# Designing a minibinder against a MIP18 family-like protein

The target is a MIP18 family-like domain-containing protein from Alphaproteobacteria.

Target sequence: MSESTPDKEMPVIDTSPEISKDISGNLADDASVSDAPAESAEQPAASEMSPEMHALTDEIVGALKSVYDPEIPVDIYELGLIYRVEVTDDRDVNIDMTLTAPGCPVAEQMPVWVQDAVSALDGIGDVKVNMVFEPPWEPSRMTDEARVALNMF

Starting binder: SIYYRLYEFGPRGMKAKSPEAARRLLYEFERFMEEEIRRGASPREVEIMELWYEVFYEVYLKLLAARQ

Predicted starting complex, target first:
């Protein structure tokens, strides 16, 4: 017990069945980046948020939708770049995200823009953005609307 | 660089709520592109700005269609 999740400083991708400590449900990533279906994560995290935490998560998603990839002009949430959003009881936010390509010209700016957008929300504590590259991003993560927009080019 | 301006334009254009707001944004973005080209924007930067213009134009068309 004293070991399993002493403090959230170590986010865990919750798809590992051997981690019963359940860094419980840190957002499970079922949040749509979900090539890993949320259900394989231990469902409680995704479906047990209080109404206030649910509203906060919606605001965070809204802030993420204000940040766009400059080379694919689609917001990063609908593009599928956000792999995980975790909100702690202290309202600190941890975000795992990726890029569409390794040579993205804003690779260094993107995490800062995401942090700034989420930090601007009322009631948000510390915001940490982690760049992750597994699994690699692929176009299948985009929403249908994003795909339609790209086909217009 | 154009990227800070695109960061600001993106939400304004993509979340426009009327055809009139979308058209006004298109006009402003055209001026921004012309100025950046005048300042020596690279061919890649021009390509990126043109892609954004097309996306903003698509928003405008969708708003017009929804008004009917």
């Amino acid at each position: 017990m004293s070991e399993s999740t002493p403090d959230k400083e170590m986010p865990v991708i919750d798809t590992s069945p051997e981690i019963s400590k359940d860094i419980s449900g840190n957002l499970a990533d079922d949040a749509s980046v979900s090539d890993a279906p949320a259900e394989s994560a231990e469902q409680p995290a995704a479906s047990e948020m209080s109404p206030e935490m649910h509203a906060l998560t919606d605001e965070i998603v809204g802030a993420l939708k204000s940040v766009y990839d400059p080379e694919i002009p689609v917001d990063i949430y609908e593009l599928g770049l956000i792999y995980r959003v975790e909100v702690t009881d202290d309202r600190d936010v941890n975000i795992d995200m990726t890029l569409t390509a390794p040579g993205c010209p804003v690779a260094e700016q993107m995490p800062v823009w995401v942090q700034d957008a989420v930090s601007a929300l009322d009631g948000i504590g510390d915001v940490k953005v982690n760049m992750v590259f597994e699994p690699p991003w692929e176009p299948s993560r985009m929403t249908d609307e994003a795909r339609v927009a790209l086909n217009m080019f | 660089s154009i990227y800070y301006r695109l960061y600001e334009f993106g939400p304004r254009g993509m979340k426009a709520k009327s055809p009139e707001a979308a058209r006004r944004l298109l006009y402003e973005f055209e001026r921004f592109m012309e100025e950046e080209i005048r300042r020596g924007a690279s061919p890649r930067e021009v390509e990126i700005m043109e892609l954004w213009y097309e996306v903003f134009y698509e928003v405008y068309l969708k708003l017009l269609a929804a008004r009917q």

All structures and effects on binding described here are computed by a model, and none is measured.

## Around the target's Y68, E71 and W113

Each mutant is built on the template, the best design so far, and compared with it. The first carries M14->Y in binder helix 1, where methionine lies against target Y68. Predicted affinity falls sharply, and the model cannot place the binder reliably. A broad, rigid ring may not fit where a flexible chain does, so M14 stays.

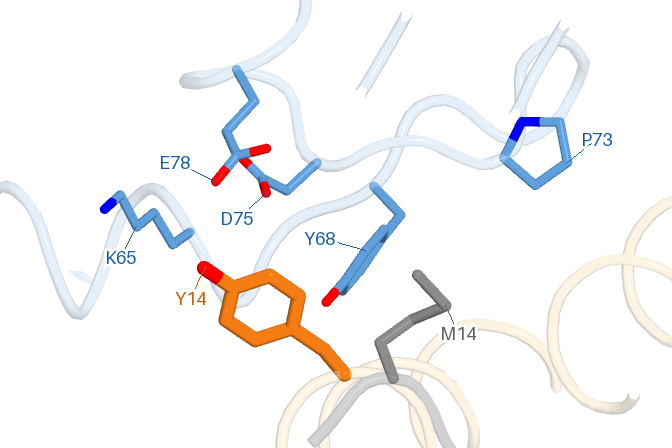
M14->Y laid onto the template's pose, with the old side chain gray, the new one orange, and target K65, Y68, P73, D75 and E78 blue. Each close-up shows one of several predicted models, with close polar atoms joined by dashes; the text goes by what most predictions agree on, which may be fewer bonds.

P11->E replaces a helix 1 proline that rests on target S66 and Y68. This mutant is expected to be a much weaker binder, and its position on the target becomes uncertain. Glutamate probably suits the tyrosine ring less well than compact, nonpolar proline, which also constrains the binder's backbone.

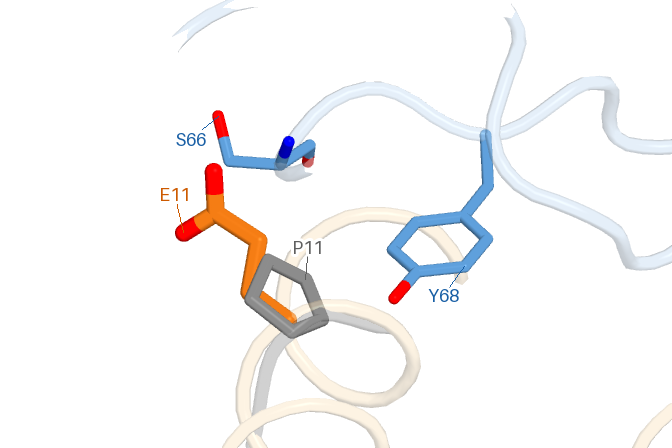
P11->E laid onto the template's pose, beside target S66 and Y68.

In binder helix 3, R44->N changes an arginine that forms a salt bridge with target E71. The modelled interaction gets weaker, and no dependable pose emerges. Asparagine is shorter and neutral, so the loss of charge pairing is a likely cause.

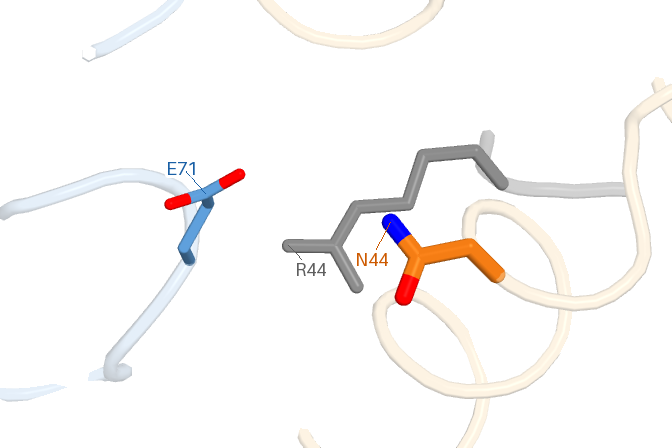
R44->N with target E71.

Y7->F removes the hydroxyl from a helix 1 tyrosine that leans on target W113. The mutation is predicted to diminish binding, and it leaves the docking in doubt. Since the ring itself is preserved, a polar group seems to matter here. The starting design remains the template.

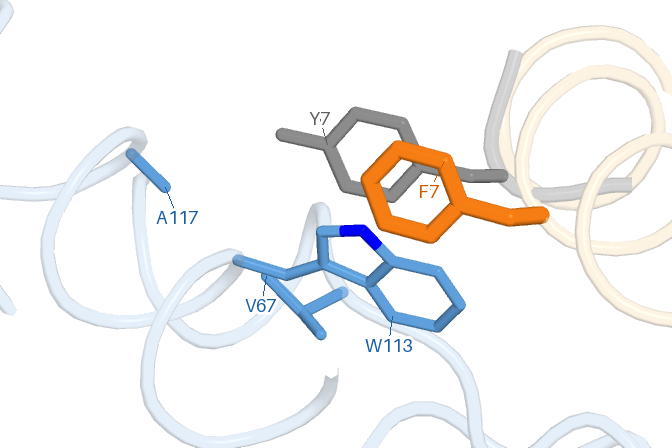
Y7->F near target V67, W113 and A117.

## Side chains facing P73, W113 and Y68

The next mutant combines L51->W and V55->M in helix 3. Binder L51 touches target F153, while V55 touches target P73 and F153. The pair comes out far ahead in the prediction.

W51 now lies against target I72, P73 and L150, and M55 keeps the valine's partners. Elsewhere, binder Y3 picks up target E71 and binder L6 picks up target P70, while the R44 salt bridge drops out. The larger side chains plausibly fill this hydrophobic patch better, although the credit cannot be divided between them. Both enter the template.

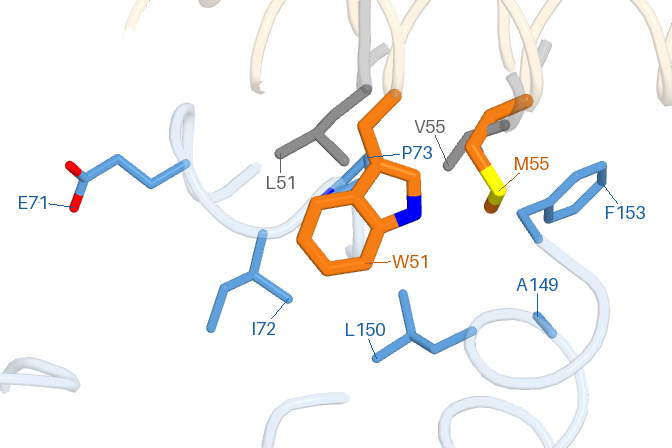
L51->W and V55->M among target E71, I72, P73, A149, L150 and F153.

Y7->H offers a different ring in place of the tyrosine on target W113. Predicted affinity rises. Histidine keeps the W113 contact, while binder Y3 loses touch with target E71. Like tyrosine, and unlike phenylalanine, histidine combines a ring with polar atoms, and its smaller size may improve the fit. H7 is carried forward.

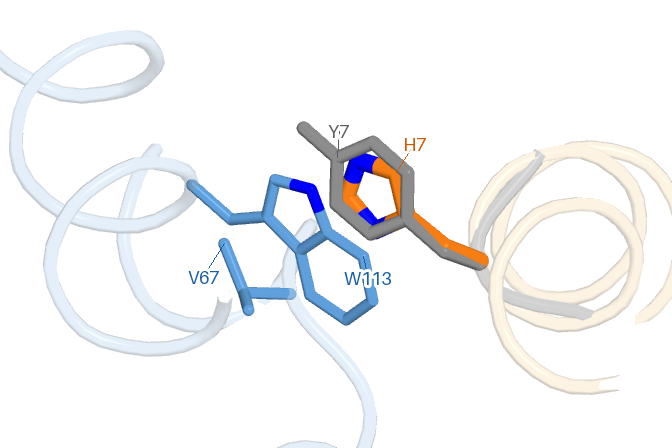
Y7->H beside target V67 and W113.

P11->M alters the proline that, in this template, sits against target Y68. The modelled interaction gets much weaker. Methionine only grazes target S66 and loses Y68. As glutamate also fares poorly, the position appears to need proline's shape or backbone constraint, which hydrophobicity alone does not supply.

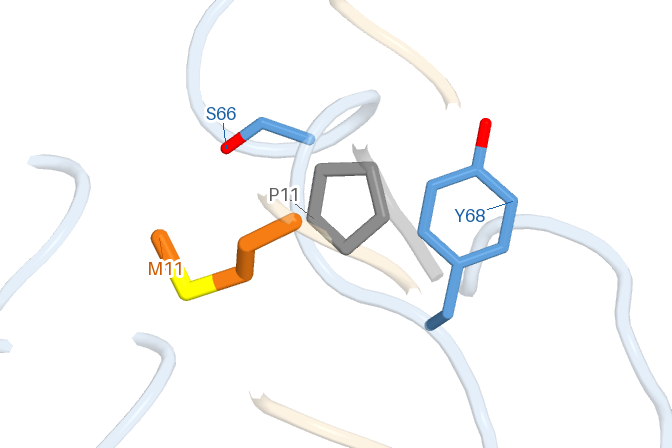
P11->M with target S66 and Y68.

H7->F and W52->L are made together. Binder H7 contacts target W113, while W52, in helix 3, lies against target Y68, P70 and P73 and hydrogen-bonds to the P70 backbone. This mutant falls far behind in the prediction, with no trustworthy pose. Leucine has neither tryptophan's broad face nor its hydrogen-bond donor, but F7 is already suspect, so either mutation could be responsible.

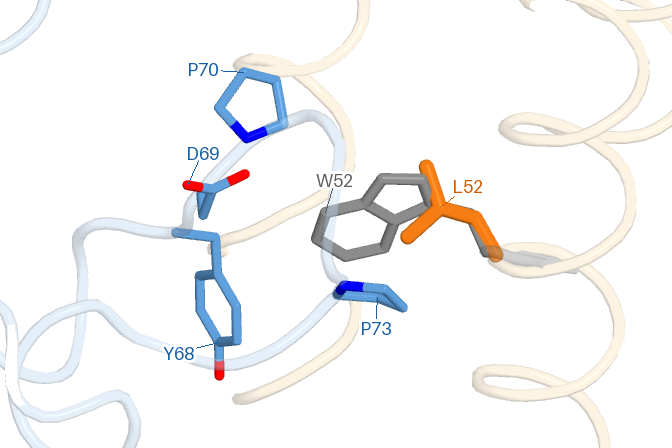
W52->L laid onto the template's pose, with target Y68, D69, P70 and P73.

## The stretch from K65 to E71 and its surroundings

P11->A and K15->S both lie in helix 1. The proline touches target Y68, and the lysine hydrogen-bonds to the backbone of target K65. Together they are predicted to diminish binding. Neither new residue holds a lasting contact, although binder Y3 gains target E71 and binder E54 gains target F153. Both replacements may be too short to reach their partners, and their separate effects are unknown.

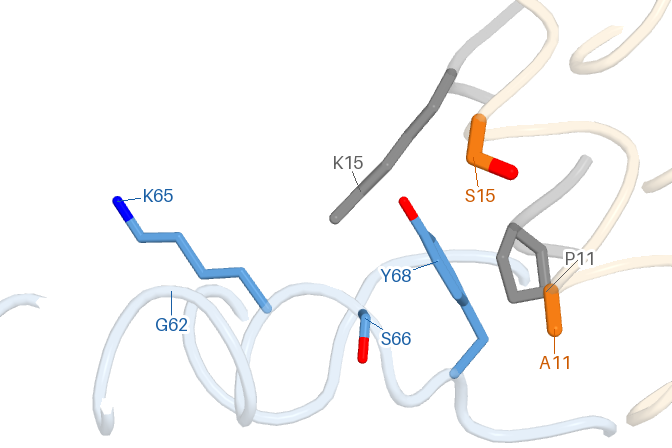
P11->A and K15->S near target G62, K65, S66 and Y68.

I48->N puts an amide in place of a helix 3 isoleucine that rests against target E71. Predicted affinity falls. Yet N48 keeps that contact and adds a hydrogen bond to the backbone of target P70, so the contacts alone do not explain the result. The new bond may not repay the cost of taking an amide out of water and giving up nonpolar surface.

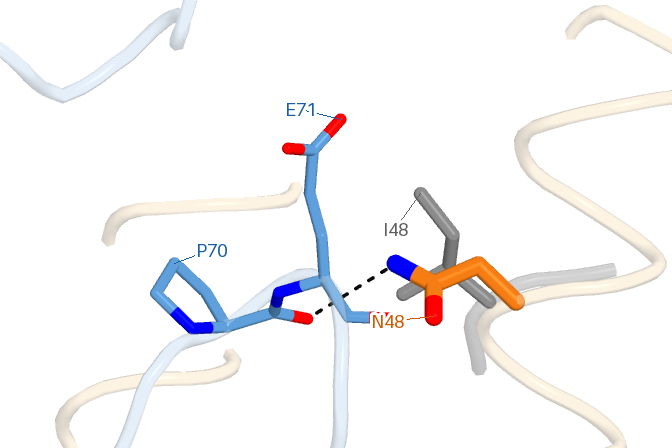
I48->N beside target P70 and E71.

Y3->F and H7->F place two phenylalanines in helix 1. Binder Y3 sits among target P70, P105 and V106, and H7 meets target W113. The result is expected to be a far weaker binder, and the model settles on no firm arrangement. Both rings lose their polar atoms, but every mutant with F7 has had an uncertain pose, so this one says little about the Y3 hydroxyl.

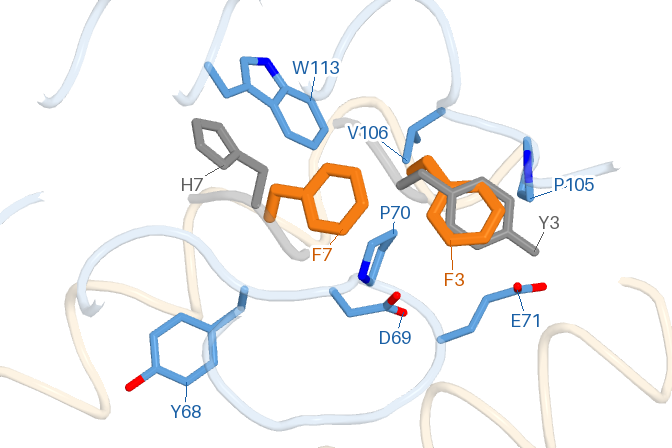
Y3->F and H7->F laid onto the template's pose, with target Y68, D69, P70, E71, P105, V106 and W113.

Y4->E changes a helix 1 tyrosine that by now only brushes target W113. The mutation is predicted to boost binding. Glutamate makes just glancing contact with target Q109 and W113, which offers no clear explanation. Perhaps a soluble, helix-friendly residue suits this edge better than a little-used ring. E4 joins the template.

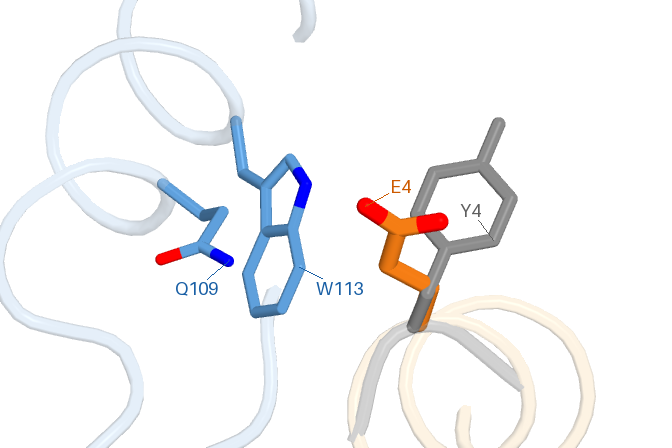
Y4->E near target Q109 and W113, with the old binder laid onto the new pose.

W52->H shrinks the ring that spans target Y68, P70 and P73 and hydrogen-bonds to the P70 backbone. Predicted affinity drops steeply. H52 touches target E71 and P73 but loses Y68, P70 and the hydrogen bond. This single mutation suggests that tryptophan's size and the placement of its ring NH are central to the interface.

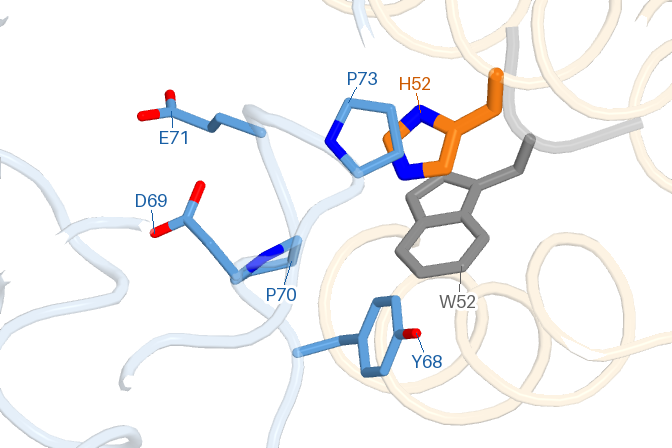
W52->H among target Y68, D69, P70, E71 and P73.

## Nonpolar contacts around P70 and P73

A22->M changes a helix 2 residue with no regular target contact, and it comes with M55->V, which restores the starting residue in helix 3. In the present template, binder M55 reaches target P73, A149 and L150. The mutant comes out behind in the prediction.

V55 retains only P73, and M22 still makes no lasting contact. Binder K15 loses its hydrogen bond to target K65, and the salt bridge between binder R44 and target E71, which has reappeared in the template, is lost too. Valine's shorter reach is a plausible cause, though an indirect effect of M22 cannot be excluded.

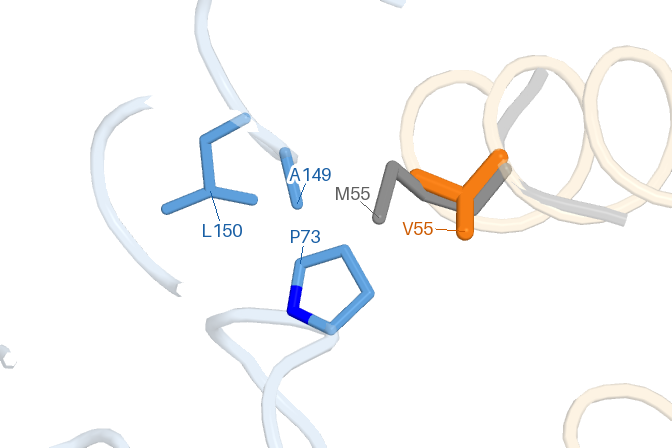
M55->V with target P73, A149 and L150.

M14->I swaps the methionine on target Y68 for a branched side chain of similar size. The modelled interaction gets weaker. Isoleucine still touches Y68, so no lost partner accounts for the change. Taken with the tyrosine mutant, this suggests that the site prefers a slender, flexible chain.

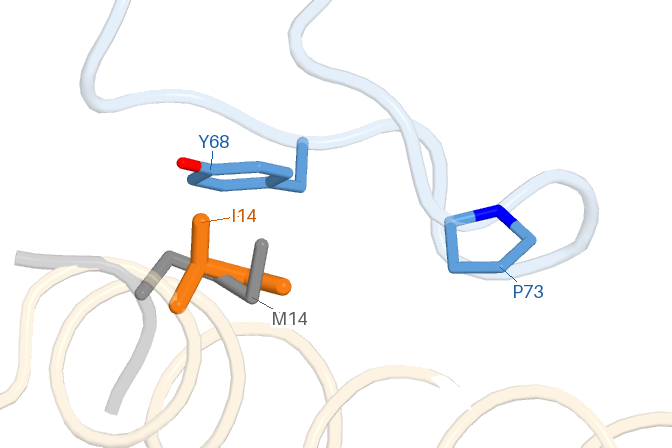
M14->I beside target Y68 and P73.

E50->T and W52->M are paired in helix 3. Binder E50 has no persistent target partner, whereas W52 covers target Y68, P70 and P73 and bonds to the P70 backbone. The combination is predicted to diminish binding greatly, and the pose becomes unreliable. Losing the tryptophan is the likelier cause, given the histidine mutant, but threonine is a poor helix former and may contribute.

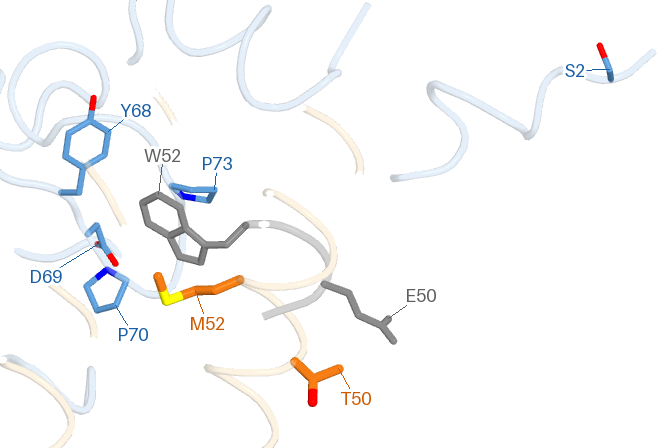
W52->M and E50->T laid onto the template's pose, with target S2, Y68, D69, P70 and P73.

Y3->M replaces the helix 1 ring lying among target P70, P105 and V106. This mutant is expected to be a weaker binder. M3 keeps P70 and V106 but trades P105 for E71, while binder W51 gains target F153. A flat aromatic ring probably fits between the target's prolines better than a thin chain does, so Y3 stays.

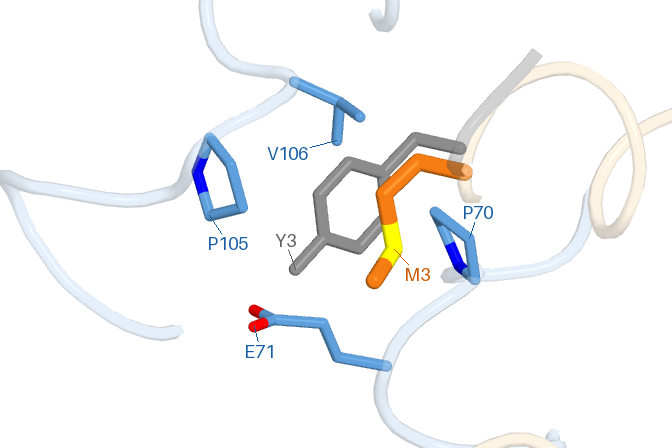
Y3->M among target P70, E71, P105 and V106.

## What the target wants from a binder

The best design carries Y4->E, Y7->H, L51->W and V55->M. It has a confidently modelled interface and is expected to be a much stronger binder than the starting design.

Final binder: SIYERLHEFGPRGMKAKSPEAARRLLYEFERFMEEEIRRGASPREVEIMEWWYEMFYEVYLKLLAARQ

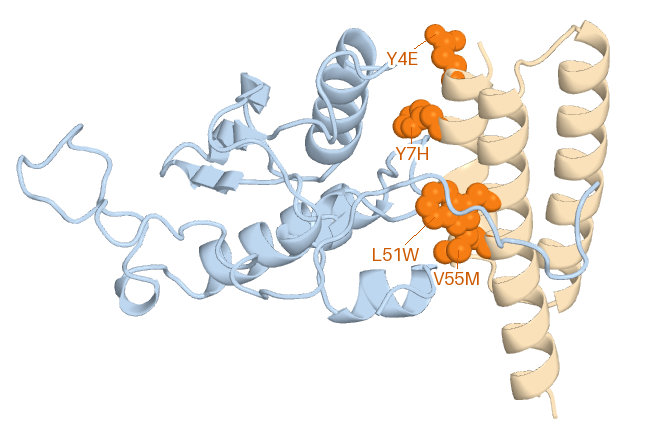
The whole final complex, with the target pale blue, the binder pale orange, and side chains that differ from the start as orange spheres.

The predictions favor a binder that surrounds the target's loop from Y68 to P73 with well-fitted, largely nonpolar side chains. In helix 3, W52 covers that loop and hydrogen-bonds to its backbone. The bulky W51 and long M55, favored as a pair, extend the contact: W51 to target M10, I72, P73 and L150, and M55 to target P73, A149 and L150. Target E71 is best met by nonpolar I48 and positively charged R44.

In helix 1, the predictions favor aromatic Y3 against target P70, P105 and V106, with L6 also on P70. Target W113 prefers a small polar ring at binder position 7, and glutamate does better than tyrosine at the marginal position 4. Target Y68 is best served by compact P11 and flexible M14. Binder K15 reaches the target's K65 backbone, although it is never tested alone.

The predictions argue against a smaller residue at binder position 52, replacing P11, a ring or branch at 14, phenylalanine at 7, methionine at 3, and asparagine at 44 or 48, even where it adds a hydrogen bond.